The target is a bacterial protein containing a Nudix hydrolase domain. Its site is a largely helical surface bordered by loops and strands, where exposed leucines lie among glutamines and charged residues. The binder is an antibody Fv.

Target sequence: MRCLFTMDTKDYPKDGKRIVRPSTRSIIIKENRLALVYSQKYHYYKFPGGGIEAQEDPKSALIRETLEETGLAVIPTSIREYGYVHRIQKGEPEGIFIQDNYYYFCETRQGVGGTHLDDYEEAEGFTLAFVTSEEALQENQLKDHASADPLMIQRESRVMNLLVAEGYLDKKR

Starting design: VH: EVQLVESGGGLIQPGGSLRLSCAASGLTVSKNLMSWVRQAPGKGLEWVSVISRRGKIYYADSVKGRFTISRDNSKNTLYLQMNSLRAEDTAVYYCARFFLGYPSWGQGTLVTVSS VL: DIQMTQSPSSLSASVGDRVTITCQASQDIYLFLNWYQQKPGKAPKLLIYDEDILQTGVPSRFSGSGSGTDFTFTISSLQPEDIATYYCQQNYNNTDTFGQGTRLEIK

A model of the two together, with the target as the first chain:
Amino acid sequence: MRCLFTMDTKDYPKDGKRIVRPSTRSIIIKENRLALVYSQKYHYYKFPGGGIEAQEDPKSALIRETLEETGLAVIPTSIREYGYVHRIQKGEPEGIFIQDNYYYFCETRQGVGGTHLDDYEEAEGFTLAFVTSEEALQENQLKDHASADPLMIQRESRVMNLLVAEGYLDKKR
Amino acid sequence: EVQLVESGGGLIQPGGSLRLSCAASGLTVSKNLMSWVRQAPGKGLEWVSVISRRGKIYYADSVKGRFTISRDNSKNTLYLQMNSLRAEDTAVYYCARFFLGYPSWGQGTLVTVSS
Amino acid sequence: DIQMTQSPSSLSASVGDRVTITCQASQDIYLFLNWYQQKPGKAPKLLIYDEDILQTGVPSRFSGSGSGTDFTFTISSLQPEDIATYYCQQNYNNTDTFGQGTRLEIK
């Protein structure tokens, strides 16, 4: 899987304890619109997805997290690699936080099932939305995201821009 | 494609007022983060103000309390009302849409504040 | 309001030289830093966004680096067409402030 880009803040000691949290993200395109998760509290869009659990393969994590966050059932045979983003920053409360986000194109079954949001996601009012890349990018550029992770929002926006630049989406439609 | 056309610049005395307009085509002003940026003759770029699609408004400290950004969605037009103008407000004023990796700029309109 | 301080304010260099411009933010802006080129009578042109991402169509001799408060813009081998004024811009918050600019001339 190719590296799309790296986000390295260089704000950590080189010999710090490493906290590694690999994640998967689903790219679902329907009629030039992305299926994204919208935070009603913090006003940003992100790709559906989340952390890969211990002993879980990335495609199983993709299917599970997409269903949990959006109610969309991924068709497993439709999953195709796109690329990953390498993120390195200062850990909280200390050390080095490392997160690779693996992005996959996928298709979904018809219909939307129930979600299973954790407390954080429920509090933010995560909802499924089908939006153009322009709509999502315009919302993400508003810097009123409060305590939401600004580097996560920057990452998601960069991936959306790459999809447009590579011809998978048209910004205007 | 996207076209931003500024108008309303001119010569004004200190203490005076002007209203700048930015007519947009190829984008919908009410659905975009729209900005004003100015450049004094021979000087650098200075961000002035922004209005978001949800109507959140921010100003540079140098103009806060004197300038008002607004829009008219029926005319697809962005405005900058400039009051209590000072000599240091003399600049070319650009209308801009900062869109991640794809900014659009107008041609600019000159405002001269002089006795 | 985040203040952006560019250095130097002007410089002269020969064709083929490596040129470096620095930009310092008054607070941590992580990776939210853009670089623009402006030629006389023209609107600014985005060269680099989000610290080190080269805009489509921009020659590979241009690059960006840094994070936090300290950022660097580099032209690896100066060309005659690179005569311009260069600006950094932060977009970390809603006050998209610019540096004061660096005027680049050919010797």

Binder residues carry H: for the heavy chain or L: for the light chain and are numbered sequentially along each, while residues without a prefix are the target's. All structures and binding effects here come from computer prediction, not laboratory measurement. Each variant is made from, and compared with, the working design, the best so far.

Is the H:L33Q variant worth pursuing for binding?

Result: No, it is predicted to bind far worse. In CDR-H1, H:L33 rests against L142 and forms a backbone hydrogen bond to Q138. The variant cannot be placed reliably on the target, so its contacts are unknown, but a polar amide is plausibly a poor partner for L142.

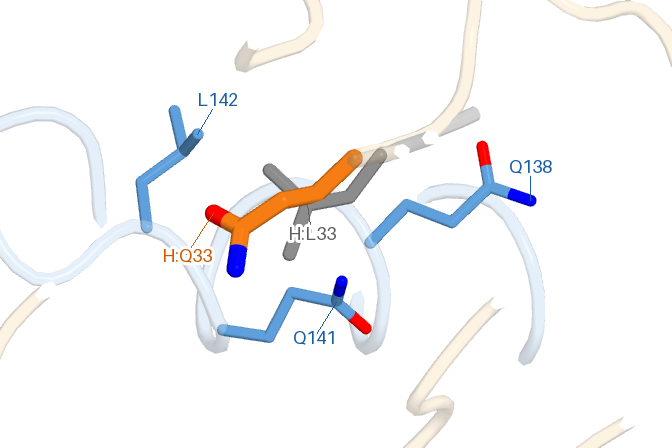
H:L33Q is shown with the old side chain gray, the new one orange, and target residues Q138, Q141 and L142 blue. Only one of the repeated predictions is pictured each time, with dashes for its possible hydrogen bonds; the text goes by what most predictions agree on, which may be fewer bonds.

Good or bad for binding: H:N32I?

Result: Bad, by prediction. This CDR-H1 asparagine lies against Q138 and hydrogen-bonds to it. An isoleucine side chain cannot make that bond, which may explain the loss, although the variant's modelled position is too uncertain to confirm it.

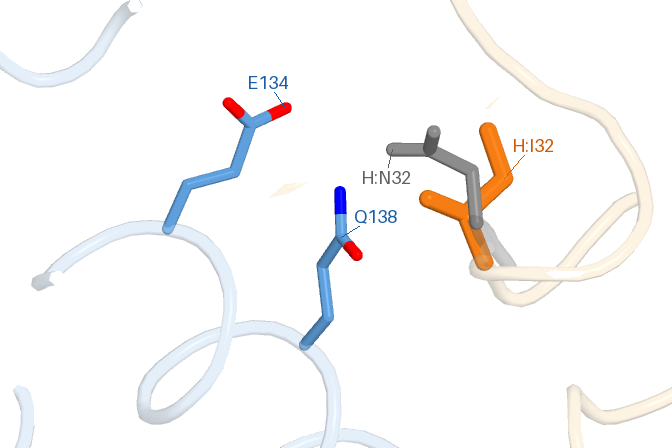
H:N32I is shown with target residues E134 and Q138.

Say whether L:Y30L raises binding.

Result: It does, by a large predicted margin, and this becomes the working design. The CDR-L1 tyrosine touches L151, whereas leucine reaches both P150 and L151. A compact aliphatic side chain seems to fit this nonpolar patch better. The gain comes even though H:L100 loses its backbone hydrogen bond to N161.

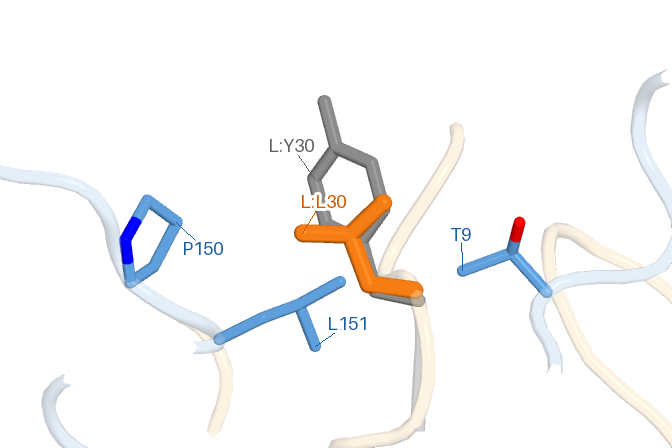
L:Y30L is shown with target residues T9, P150 and L151.

How does H:F99L change affinity for the target?

Result: It probably leaves it unchanged, according to the model, so phenylalanine stays. Leucine at this CDR-H3 position keeps contact with E134, L137 and Q138 but not K171. H:L100 regains its backbone bond to N161 and leaves S157, while L:Y49 loses a hydrogen bond to N161. These shifts may offset each other.

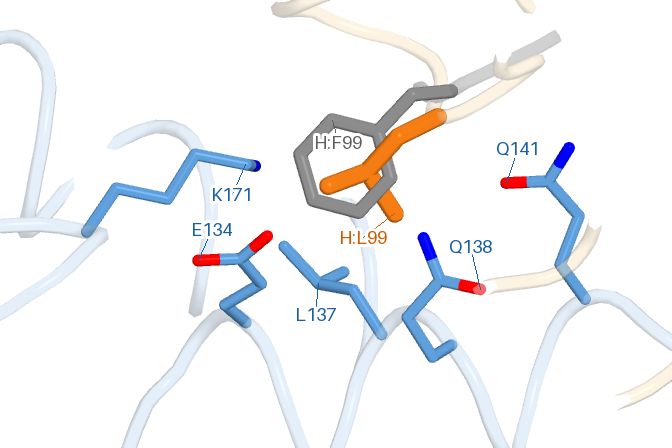
H:F99L is shown with target residues E134, L137, Q138, Q141 and K171.

Does H:R53P/H:F98S/L:I53V make this a better or a worse binder?

Result: A better binder, as computed, and all three substitutions enter the working design. In CDR-H2, proline gives up the arginine's contact with Q138 and salt bridge to E139. In CDR-H3, serine's backbone hydrogen bond goes to Q138, where phenylalanine's goes to Q141. In CDR-L2, valine meets R158 as isoleucine does. Elsewhere, H:L100 trades S157 for N161, and H:K56 loses a salt bridge to D144. These contacts do not readily explain the gain, and no single substitution can be credited.

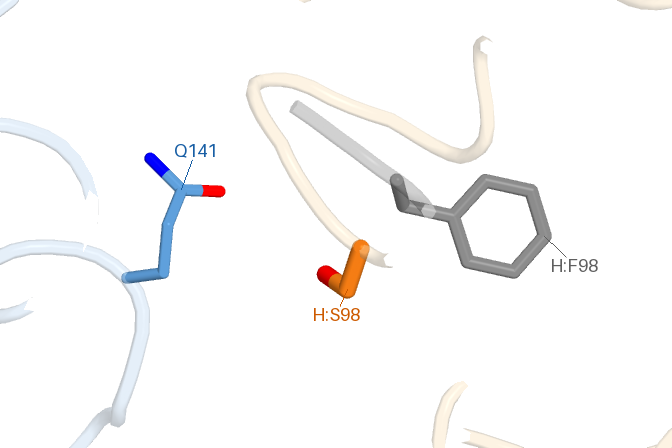
H:F98S is shown with target residue Q141.

Is the L:N93D variant worth pursuing for binding?

Result: Not for binding; the prediction is about the same, and the working design stands. Either residue at this CDR-L3 position only grazes K143, so the added negative charge apparently gains little from the lysine.

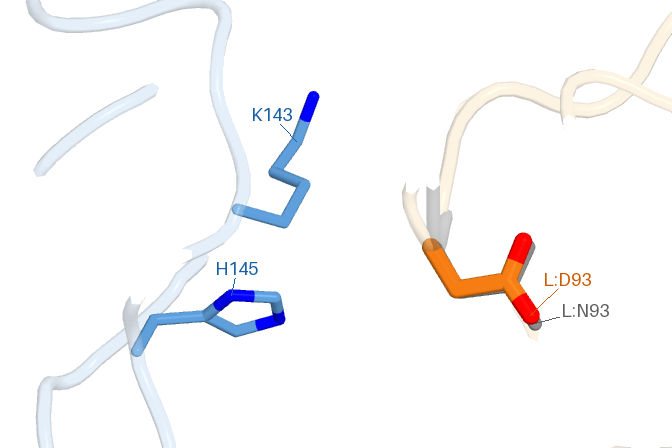
L:N93D is shown with target residues K143 and H145.

Good or bad for binding: H:L33I/H:S98Y/L:N94P?

Result: Bad, in the model. H:I33 still touches Q141 and L142, and H:Y98 leans on Q141, but both positions lose their backbone hydrogen bonds to Q138. In CDR-L3, L:P94 stays against K143 without the asparagine's bond to its backbone. H:R54 gains a hydrogen bond to the target's H43 and H:L100 settles against Q141, while H:N32 loses its packing with Q138 and H:K56 with L142. A looser hold on Q138 is a plausible cause, but the substitutions cannot be judged separately.

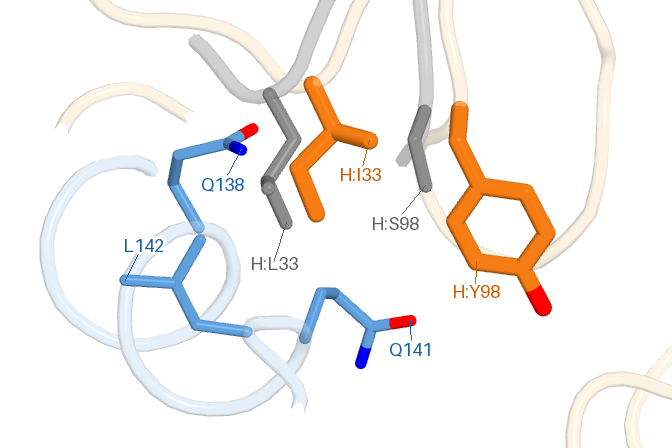
H:L33I/H:S98Y is shown with target residues Q138, Q141 and L142.

Say whether L:L30F raises binding.

Result: It doesn't; it lowers predicted binding sharply. Both side chains touch L151, so the contacts alone do not explain the drop. Since tyrosine and phenylalanine each fare far worse than leucine here, the likely problem is the ring's size or shape rather than tyrosine's hydroxyl.

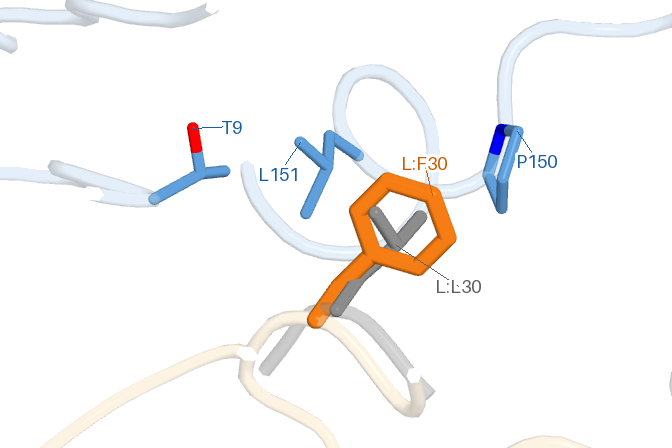
L:L30F is shown with target residues T9, P150 and L151.

How does H:L100Y change affinity for the target?

Result: Affinity is expected to stay about level, so leucine remains. Tyrosine at this CDR-H3 position keeps the backbone bond to Q141 and exchanges contact with N161 for L137, Q141 and S157. It also hydrogen-bonds to S157 and the L137 backbone, and L:L30 picks up P150. Losses may cancel these gains: the H:S98 bond to Q138, the L:Y49 bond to N161 and the H:F99 contact with E134 all disappear.

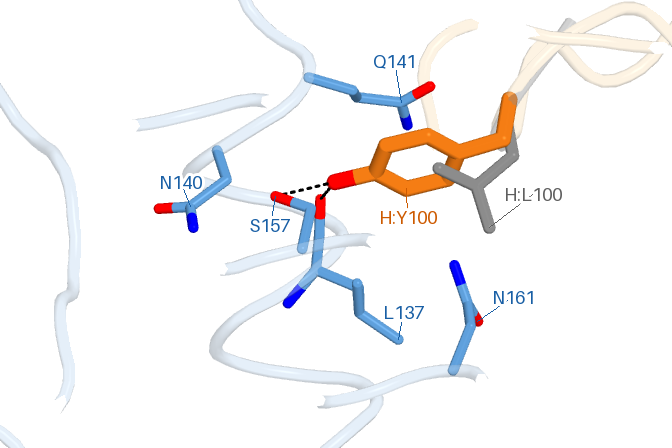
H:L100Y is shown with target residues L137, N140, Q141, S157 and N161.

Does H:F99L, applied to the current working design, make a better or a worse binder?

Result: A better binder, by prediction, and it is carried forward. Leucine keeps L137 and Q138 and lets go of E134, which offers no obvious reason for a gain. The same substitution is neutral before H:R53P/H:F98S/L:I53V, so its value appears to depend on its surroundings, possibly the neighbouring H:S98.

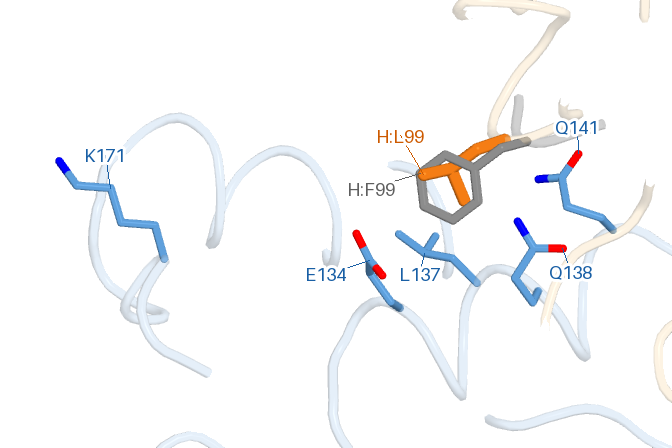
H:F99L is shown with target residues E134, L137, Q138, Q141 and K171.

Is the L:F32W variant worth pursuing for binding?

Result: No, its computed binding is worse. In CDR-L1, phenylalanine sits among K143, P150 and Q154. Tryptophan keeps these and adds L151, so no lost contact accounts for the result. The larger ring may fit the space less comfortably.

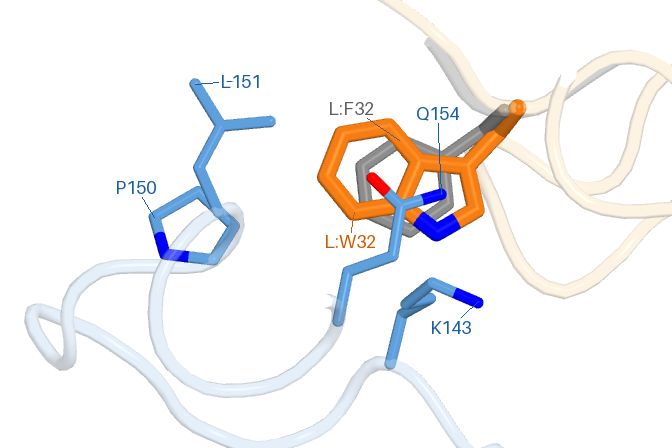
L:F32W is shown with target residues K143, P150, L151 and Q154.

Good or bad for binding: L:N91D?

Result: Neither good nor bad in the prediction, and it is not adopted. Aspartate at this CDR-L3 position preserves the backbone hydrogen bond to K143 and adds a hydrogen bond to Q141. The cost of stripping water from a charged group may use up that benefit.

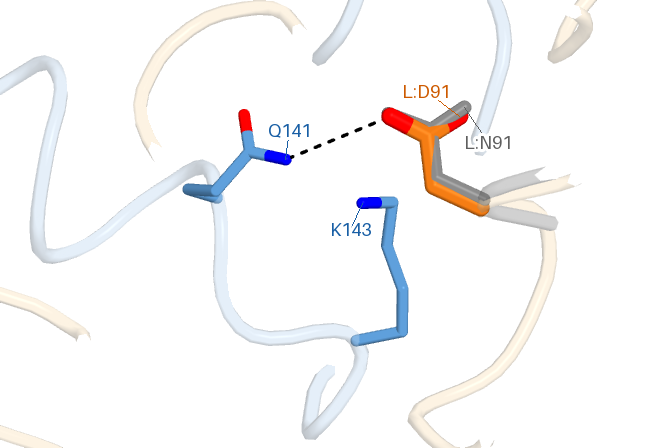
L:N91D is shown with target residues Q141 and K143.

Say whether H:Y58F raises binding.

Result: It doesn't; modelled binding is flat, and tyrosine stays. Both rings at this CDR-H2 position lie against L142, suggesting that the hydroxyl contributes little.

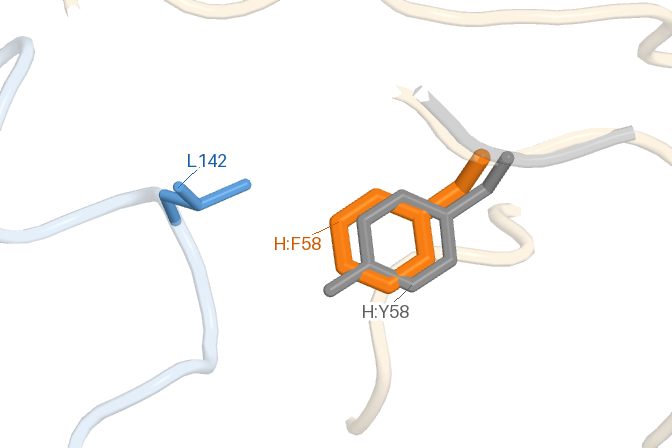
H:Y58F is shown with target residue L142.

How does L:N93W change affinity for the target?

Result: It probably lowers it, according to the model. Asparagine only brushes K143, and tryptophan finds no consistent partner on the target. So small a contact change explains little, though a bulky ring may disturb CDR-L3 where the similarly sized aspartate can replace asparagine harmlessly.

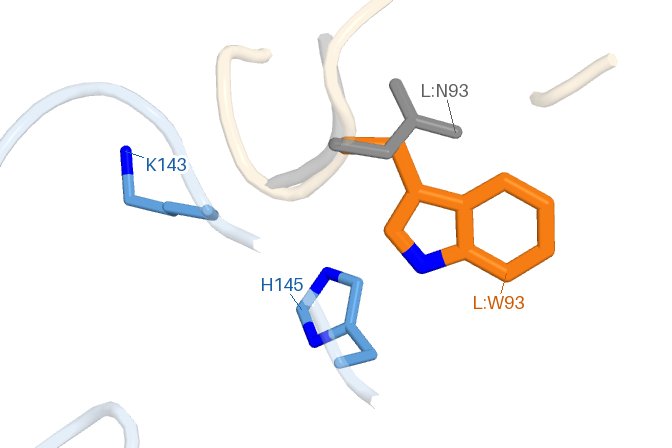
L:N93W is shown with target residues K143 and H145.

Does H:L33I/L:F32L/L:D52N make this a better or a worse binder?

Result: A worse binder, as computed. H:I33 keeps the backbone bond to Q138 and the contact with Q141, but its packing shifts from L142 to Q138. L:L32 retains K143 and Q154 and loses P150. In CDR-L2, L:N52 offers R158 a hydrogen bond in place of aspartate's salt bridge. Any of these changes could contribute.

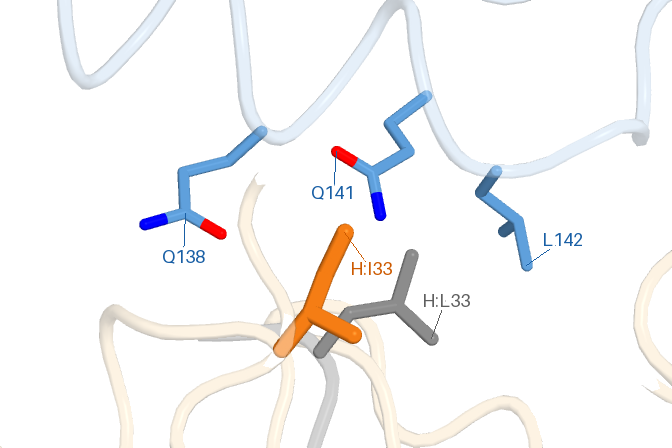
H:L33I is shown with target residues Q138, Q141 and L142.

The best design overall carries H:R53P/H:F98S/H:F99L/L:Y30L/L:I53V. It is predicted to bind far better than the starting design, and its interface is modelled with confidence.

Final design: VH: EVQLVESGGGLIQPGGSLRLSCAASGLTVSKNLMSWVRQAPGKGLEWVSVISPRGKIYYADSVKGRFTISRDNSKNTLYLQMNSLRAEDTAVYYCARSLLGYPSWGQGTLVTVSS VL: DIQMTQSPSSLSASVGDRVTITCQASQDILLFLNWYQQKPGKAPKLLIYDEDVLQTGVPSRFSGSGSGTDFTFTISSLQPEDIATYYCQQNYNNTDTFGQGTRLEIK

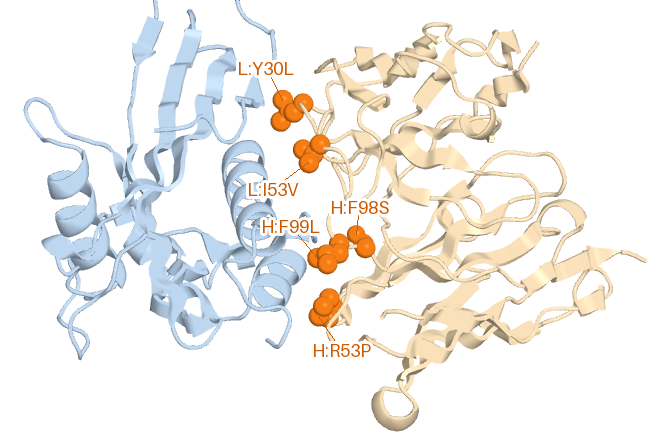
The whole final complex is shown with the target pale blue, the binder pale orange, and side chains that differ from the start as orange spheres.

For this target, the predictions favor nonpolar side chains of the right size. At P150 and L151, the clearest preference is for L:L30 over tyrosine or phenylalanine, with L:F32 preferred to tryptophan beside it. L142 is covered by H:L33 and by H:Y58, where phenylalanine serves about as well. L137 is met by H:L100 and H:L99, the latter helping once H:P53, H:S98 and L:V53 are present.

Around these patches, the favored design hydrogen-bonds to Q138 through H:N32, H:L33 and H:S98, to Q141 through H:L100, to K143 through L:N91 and L:N94, and to Q154 through L:L31 and L:D50. It also pairs opposite charges: H:R54 with E139 and D144, H:R97 with E134, and L:D52 with R158, although no variant tests these salt bridges in isolation.

The predictions argue against glutamine in place of H:L33, isoleucine in place of H:N32 and tryptophan in place of L:N93, and against both combinations containing H:L33I. They give no reward for the extra hydrogen bonds of H:L100Y or L:N91D, favoring a good fit over simply adding contacts.